Mutating a minibinder against a W2 domain protein

The target was a W2 domain-containing protein from Mesangiospermae, possibly just one domain of it.

Target sequence: MLWDVLMEAVQWSGKNQQQNSNSALRQVKAWAGLLNAFCTTGKLELELIYKVQTQCYEDAKLMKLFPEIIRTLYDHDVLAEDTILLWFRKGSNQKGRQSFVKALEPFVKWLEEAEEEE

Starting minibinder: HRRRAYLSRAERLRAILDMFRALESDADRKLALRALASYEPPREDAREAYREVLREYRRIRAQ

Modelled complex:
């Protein structure tokens, strides 16, 4: 899987959570164009969210970064609003879901309010 | 207000090549090729991107 390959190359040189967070987010931003090339349908975008969710659940260095990773992927046009909302409301991956849904709620509320303003 | 704009196939290929040309290390270039080769399921746009990125990689290495 593309996500797994890219994240294996993250340089974990930080001595604290902030430095590790910056390294992971830099990797996501650097490779957003390539991630976009594989996410040509909402199904593929949702599968990417499930991969991110599983990795954040299994890797303590990434666990608190889930909402920032999702936001970064949205900002770089990898994930559509509709896909993020679908995951939030009905996502089937249960790994850490309660915590990750709660953490993403402010971003989802922002997305829903922007949609209404149109 | 933000919505994902889906790029055309040609726009996606150009974006990938622009990203690839900006890579500064051979390790990152090899990573990009490995990632492109790992696509699932087989897709013509992913194969096209792999071929174009590989061609660009060979051009860089020949310099």
């Amino acid at each position: 899987m593309l996500w797994d390959v890219l994240m294996e190359a993250v340089q974990w040189s930080g001595k604290n959570q902030q430095q590790n967070s910056n390294s992971a987010l830099r990797q996501v931003k650097a490779w957003a164009g390539l991630l976009n090339a594989f996410c040509t349908t909402g199904k593929l975008e949702l599968e990417l969210i499930y991969k991110v969710q599983t990795q954040c659940y299994e890797d303590a260095k990434l666990m608190k970064l889930f909402p920032e990773i999702i936001r970064t992927l949205y900002d770089h046009d990898v994930l559509a609003e509709d896909t993020i909302l679908l995951w939030f409301r009905k996502g089937s991956n249960q790994k850490g879901r309660q915590s990750f849904v709660k953490a993403l709620e402010p971003f989802v509320k922002w997305l829903e309010e922007a949609e209404e303003e149109e | 207000h933000r919505r994902r704009a889906y790029l055309s196939r040609a726009e996606r290929l150009r974006a990938i090549l622009d990203m690839f040309r900006a890579l500064e290390s051979d390790a990152d270039r090899k990573l990009a090729l490995r990632a492109l080769a790992s696509y699932e399921p087989p897709r013509e746009d992913a194969r096209e991107a792999y071929r174009e990125v590989l061609r660009e990689y060979r051009r860089i290495r020949a310099q």

All structures and outcomes here reflect how a computer model saw the interface, and none was measured in a lab.

The first mutant, R12L/I16W, changed the binder's first helix. The starting design, the initial reference, had no reliable placement on the target, so neither old residue had contacts to assign. The pair made for a worse predicted binder. It had no reliable placement either, leaving the drop unexplained.

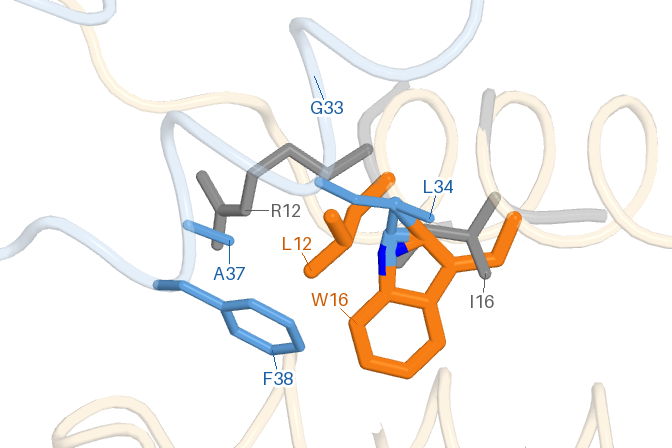
R12L/I16W near target Leu34, Ala37 and Phe38, with old side chains gray, new ones orange and target residues blue. The close-ups each come from a single predicted structure, whose polar contacts are dashed; the text counts only contacts that most of the models share.

D28I/Y39M replaced an aspartate in the second helix and a tyrosine in the following loop, both without known contacts. What it produced was weaker predicted binding. The model still could not settle on a pose, so it offered no structural reason.

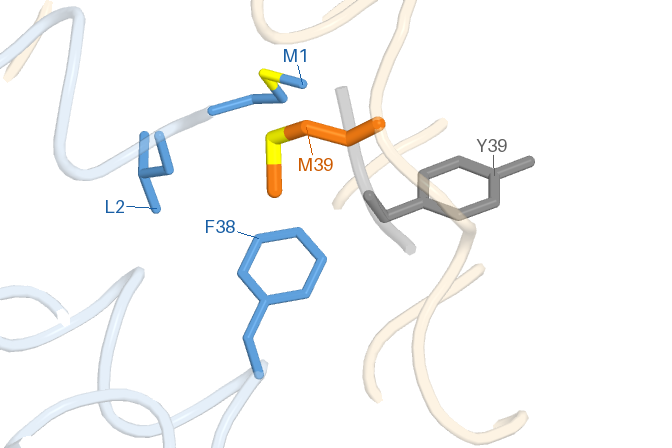
Y39M near target Met1, Leu2 and Phe38.

A32L enlarged a second-helix alanine, again with no known contacts. Computationally, this mutant bound favorably compared with the reference, and replaced it. A credible pose emerged, with Leu32 against the target's Trp31 and Leu34. Leucine probably reached a hydrophobic surface that alanine was too short to cover.

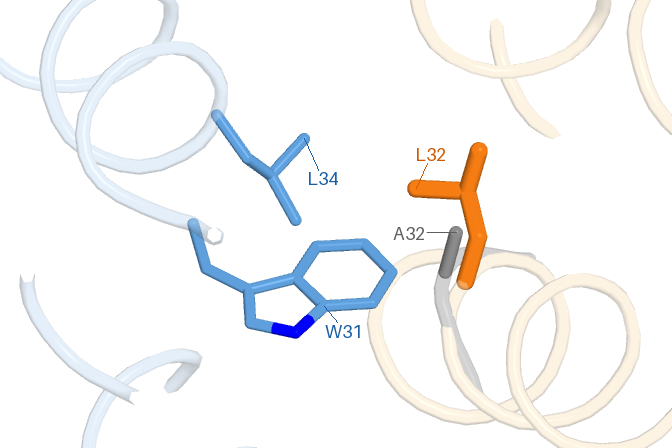
A32L beside target Trp31 and Leu34.

R43W replaced a loop arginine that lay against the target's Phe38 and hydrogen-bonded to its backbone. The predicted interaction suffered. Trp43 found no lasting contact, suggesting that a rigid ring could not stand in for arginine's long, flexible hydrogen-bond donor.

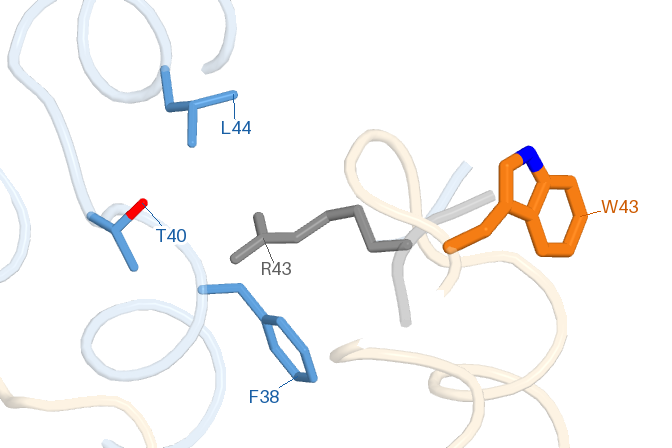
R43W near target Phe38, Thr40 and Leu44.

L36E swapped a second-helix leucine, which rested on the target's Phe38, for glutamate. The model made this mutant a far looser partner, with no dependable pose. Burying a negative charge against an aromatic ring was probably too costly.

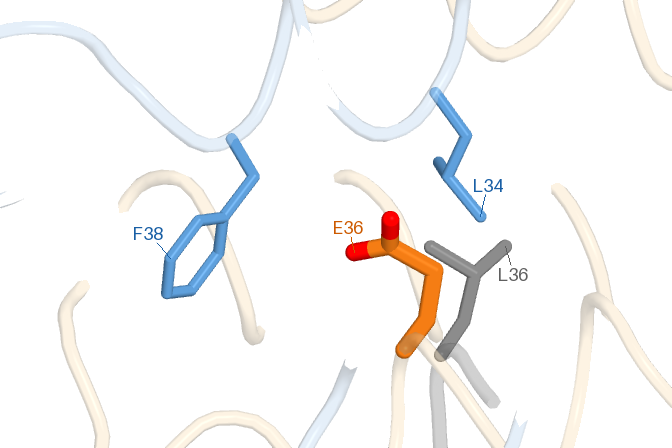
L36E near target Leu34 and Phe38.

L23Y/R43V changed two loop residues: Leu23, which touched the target's Trp31, and Arg43, still bonded to the backbone of target Phe38. It made for a much worse predicted binder, and the pose became uncertain. Valine's side chain cannot hydrogen-bond and tyrosine may have crowded Trp31, but the two effects could not be separated.

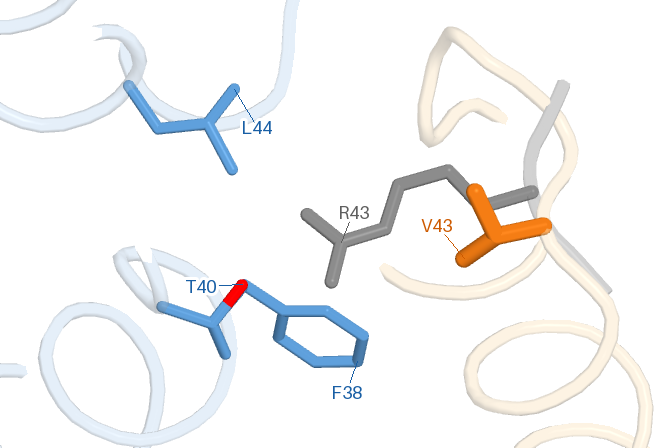
R43V near target Phe38, Thr40 and Leu44.

In M19P/E40R, the outgoing first-helix methionine had covered the target's Trp31, Gly33 and Leu34, while the loop glutamate only grazed target Met1. The result was far weaker predicted binding, without a clear pose. Helix-breaking proline was the likelier culprit, although the charge reversal may have contributed.

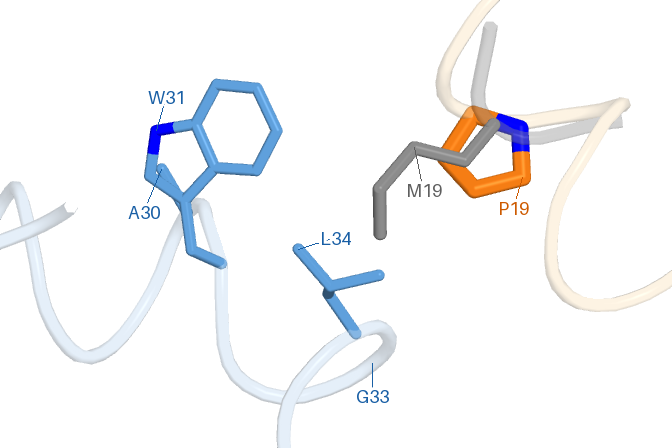
M19P near target Trp31, Gly33 and Leu34.

I16K put lysine in place of a first-helix isoleucine nestled against the target's Leu34, Ala37 and Phe38. Computationally, it bound very unfavorably compared with the reference and could not be placed reliably. As with L36E, a charge on this greasy patch seemed the likely problem.

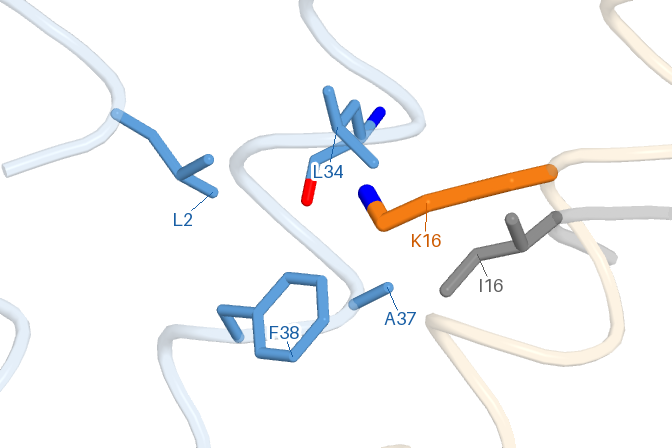
I16K near target Leu34, Ala37 and Phe38.

M19I/A46I returned to Met19, on the target's Trp31, Gly33 and Leu34, and also changed a third-helix alanine touching target Phe38. The modelled interaction benefited, and this became the reference. Ile19 kept Gly33 and Leu34 but left Trp31, while Ile46 stayed on Phe38. Elsewhere, binder Arg12 lost its hydrogen bond to target Ala37, and binder Ile16 and Tyr39 slipped off target Phe38 and Leu2, respectively. The isoleucines may have fitted more snugly, but the contacts did not explain the gain or single out either mutation.

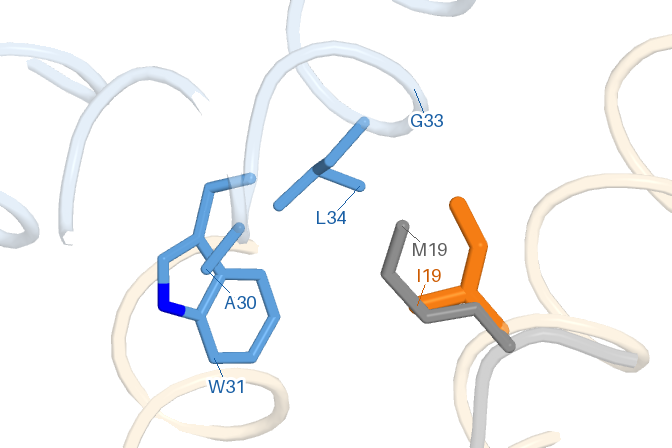
M19I beside target Trp31, Gly33 and Leu34.

H1E/L31I altered the binder's N-terminal histidine, which hydrogen-bonded to target Glu81 and touched Glu115, and a second-helix leucine lying on target Val5, Leu6, Ala9 and Trp31. The target was predicted to find it a looser partner. Glu1 moved to target Asp82, and Ile31 kept only Ala9 and Trp31. New contacts from binder Arg3 and Tyr6 did not compensate. An acid among acids, or isoleucine's shorter reach, could each have been responsible.

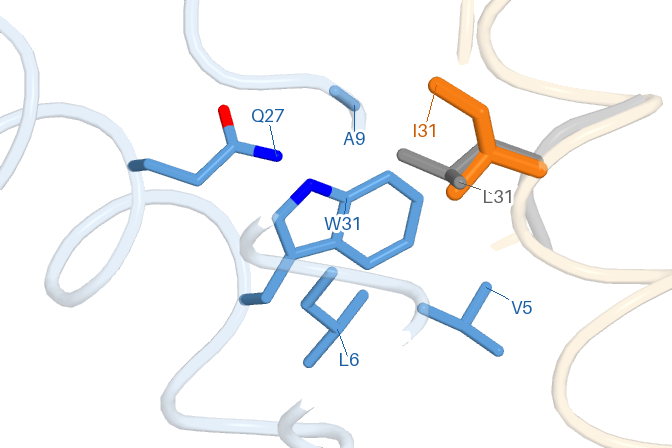
L31I near target Val5, Leu6, Ala9 and Trp31.

D28S/L32A shrank two second-helix residues that touched the target's Trp31, with Leu32 also on Leu34. It made for a far worse predicted binder, with no trustworthy pose. That fitted the earlier effect of adding Leu32, though the serine may have shared the blame.

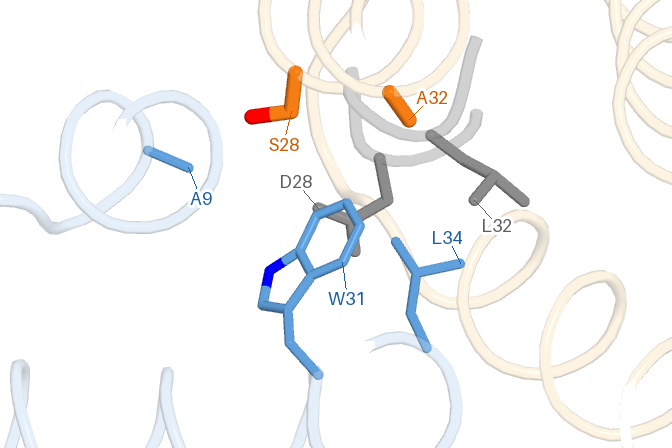
D28S/L32A near target Ala9, Trp31 and Leu34.

R4V removed a well-connected arginine from the binder's N-terminal loop. It had formed a salt bridge with target Glu45 and hydrogen bonds to the backbone at Asn36, Cys39, Asp77 and Val78. What the mutation produced was weaker predicted binding. Val4 merely touched target Asp77, and although binder Tyr6 gained a hydrogen bond to target Gly42, that apparently could not replace the polar network.

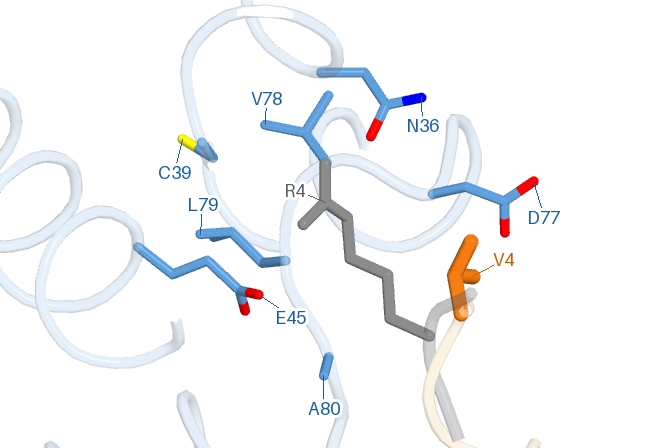
R4V near target Asn36, Cys39, Glu45, Asp77 and Val78.

Y39E/R51E put glutamates in place of a loop tyrosine resting on target Phe38 and a third-helix arginine with no stable contact. Computationally, it bound favorably compared with the reference and was carried forward. Glu39 stayed on Phe38 and hydrogen-bonded to the backbone of target Leu2. Binder Ser38 gained hydrogen bonds to the backbone of target Met1 and Leu2, and binder Tyr6 reached target Cys39. Glu51 stayed clear of the target. A better grip on the target's N-terminus was a plausible cause, though neither mutation was tested alone.

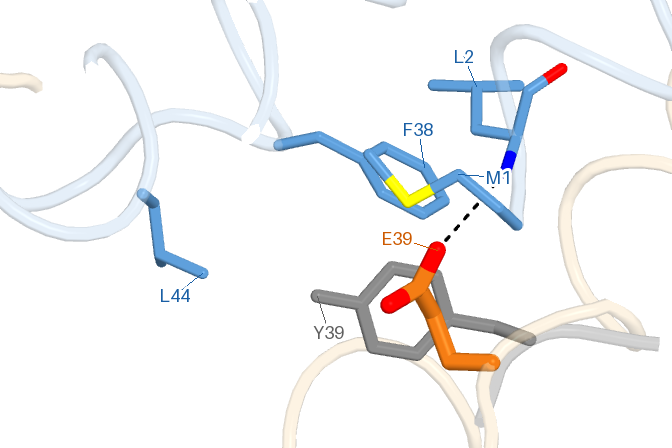
Y39E beside target Met1, Leu2 and Phe38.

E40A trimmed a loop glutamate that by then had no consistent target contact. The predicted interaction was essentially unaffected, and the reference stayed. Ala40 made no lasting contact either. Some neighboring contacts shifted, with binder Leu36 and Ile46 leaving target Phe38, but this side chain appeared dispensable.

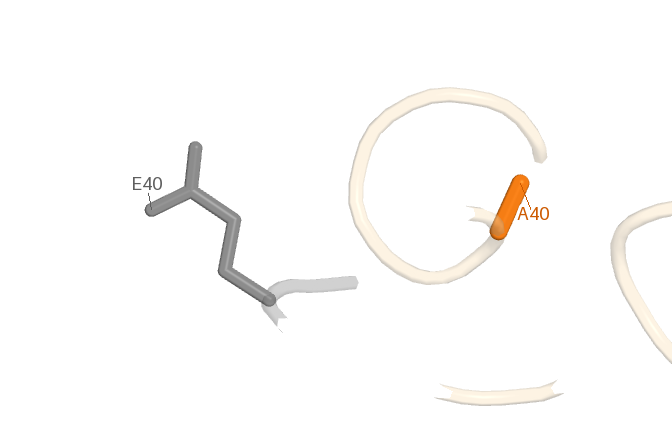
E40A, with no target residue close enough to draw.

R3K exchanged another residue without a stable contact, in the N-terminal loop. The model saw an essentially unchanged partner, so the mutation was not kept. Lys3 just brushed target Asp77, and binder Tyr6 left target Cys39. Keeping the charge at a peripheral position probably changed little.

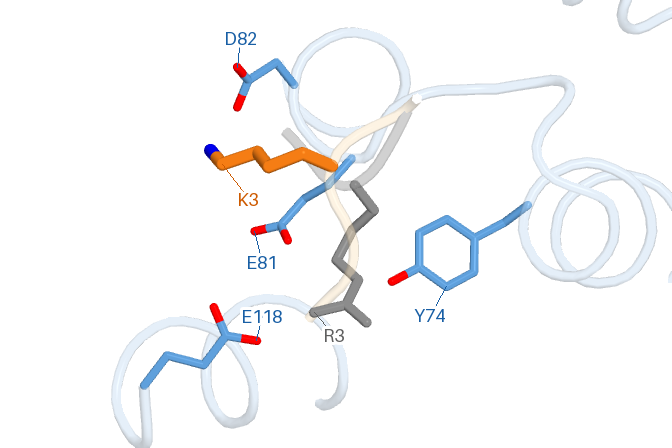
R3K near target Tyr74, Glu81 and Asp82.

R43F again replaced the arginine bonded to the backbone of target Phe38. It made for a worse predicted binder. Phe43 had no lasting contact, and gains elsewhere, with binder Leu7 and Arg12 on target Ala37 and binder Ala35 on target Val5, did not make up for it. Every replacement tried at position 43 had given up that hydrogen bond, which suggested it mattered.

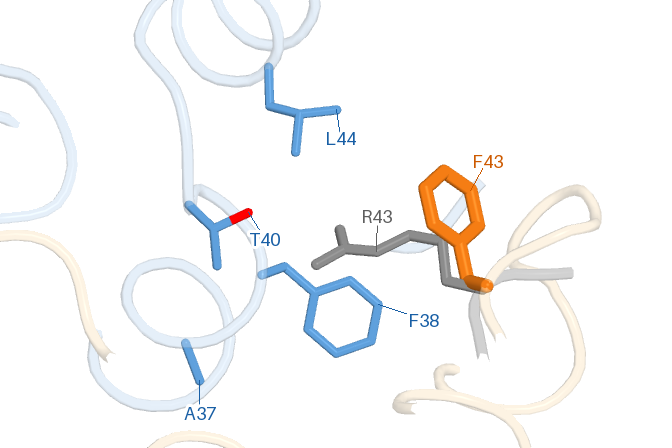
R43F near target Ala37, Phe38, Thr40 and Leu44.

H1Q/D28I changed His1, which hydrogen-bonded to target Glu81 and touched Ala114 and Glu118, along with Asp28, which lay against target Trp31. It produced much weaker predicted binding and no convincing pose. Every mutant altering either residue had lost ground, but always with a second mutation present, so the cause remained open.

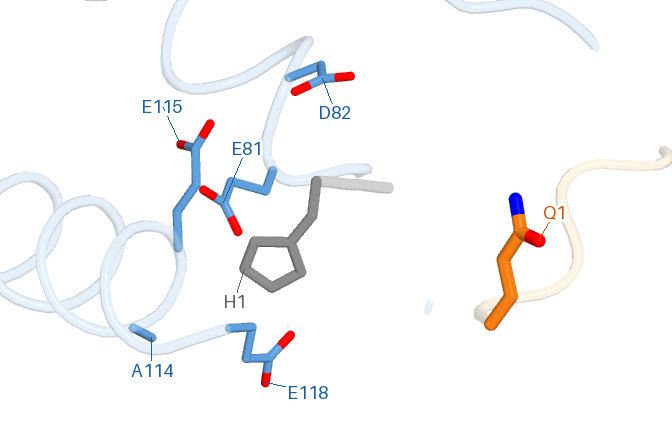
H1Q near target Glu81, Ala114 and Glu118.

R12Q shortened a first-helix arginine that lay on the target's Ala37 and Thr40. Computationally, it bound favorably compared with the reference, and was kept. Gln12 left Thr40 but stayed on Ala37 and hydrogen-bonded to its backbone. Binder Tyr6 traded its contact with target Cys39 for a hydrogen bond to Gly42, while binder Leu7 and Arg43 reached target Ala37 and Leu44, respectively. The compact amide may have let the surrounding loops settle more closely.

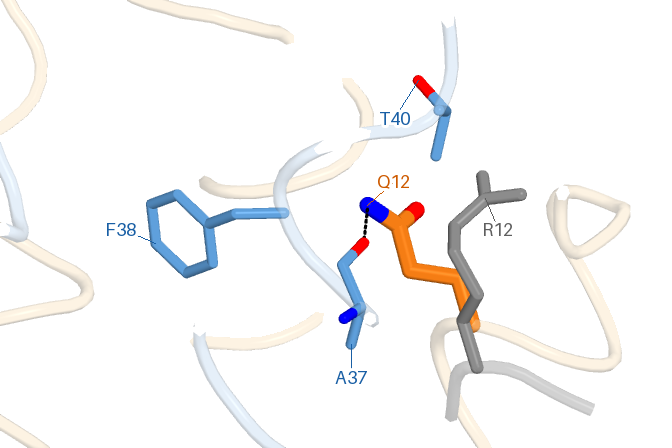
R12Q beside target Ala37, Phe38 and Thr40.

That mutant was the best design overall. It carried R12Q/M19I/A32L/Y39E/A46I/R51E, had a confidently modelled interface, and was predicted to bind far better than the start.

Final minibinder: HRRRAYLSRAEQLRAILDIFRALESDADRKLLLRALASEEPPREDIREAYEEVLREYRRIRAQ

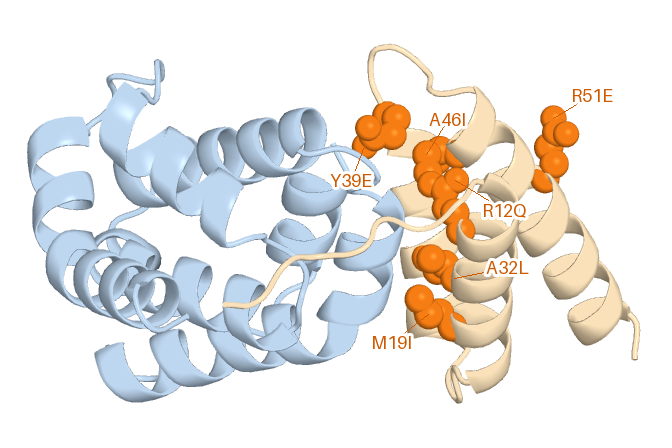
The final complex, with the target pale blue, the binder pale orange and side chains that differ from the start as orange spheres.

The predictions favored hydrophobic cover over the target's Trp31, Leu34, Ala37 and Phe38, supplied by the binder's Ile16, Ile19, Leu23, Leu32, Leu36 and Ile46, with Leu31 extending it to target Val5, Leu6 and Ala9. Leucine at position 32 had the clearest support, having established the pose on its own.

Around that core, they favored polar side chains that could reach the target's backbone: Gln12 to Ala37, Arg43 to Phe38, Glu39 to Leu2 and Tyr6 to Gly42. Binder Arg2 and Arg34 formed salt bridges with target Asp77 and Glu8, though neither was tested. Arginine also beat valine at binder position 4, even though its contacts were not among those in the final model.

The predictions argued against charges at binder positions 16 and 36, hydrophobic replacements for Arg43 and, less directly, proline in the first helix or shrinking Leu32. Positions 3 and 40 tolerated the modest changes tried.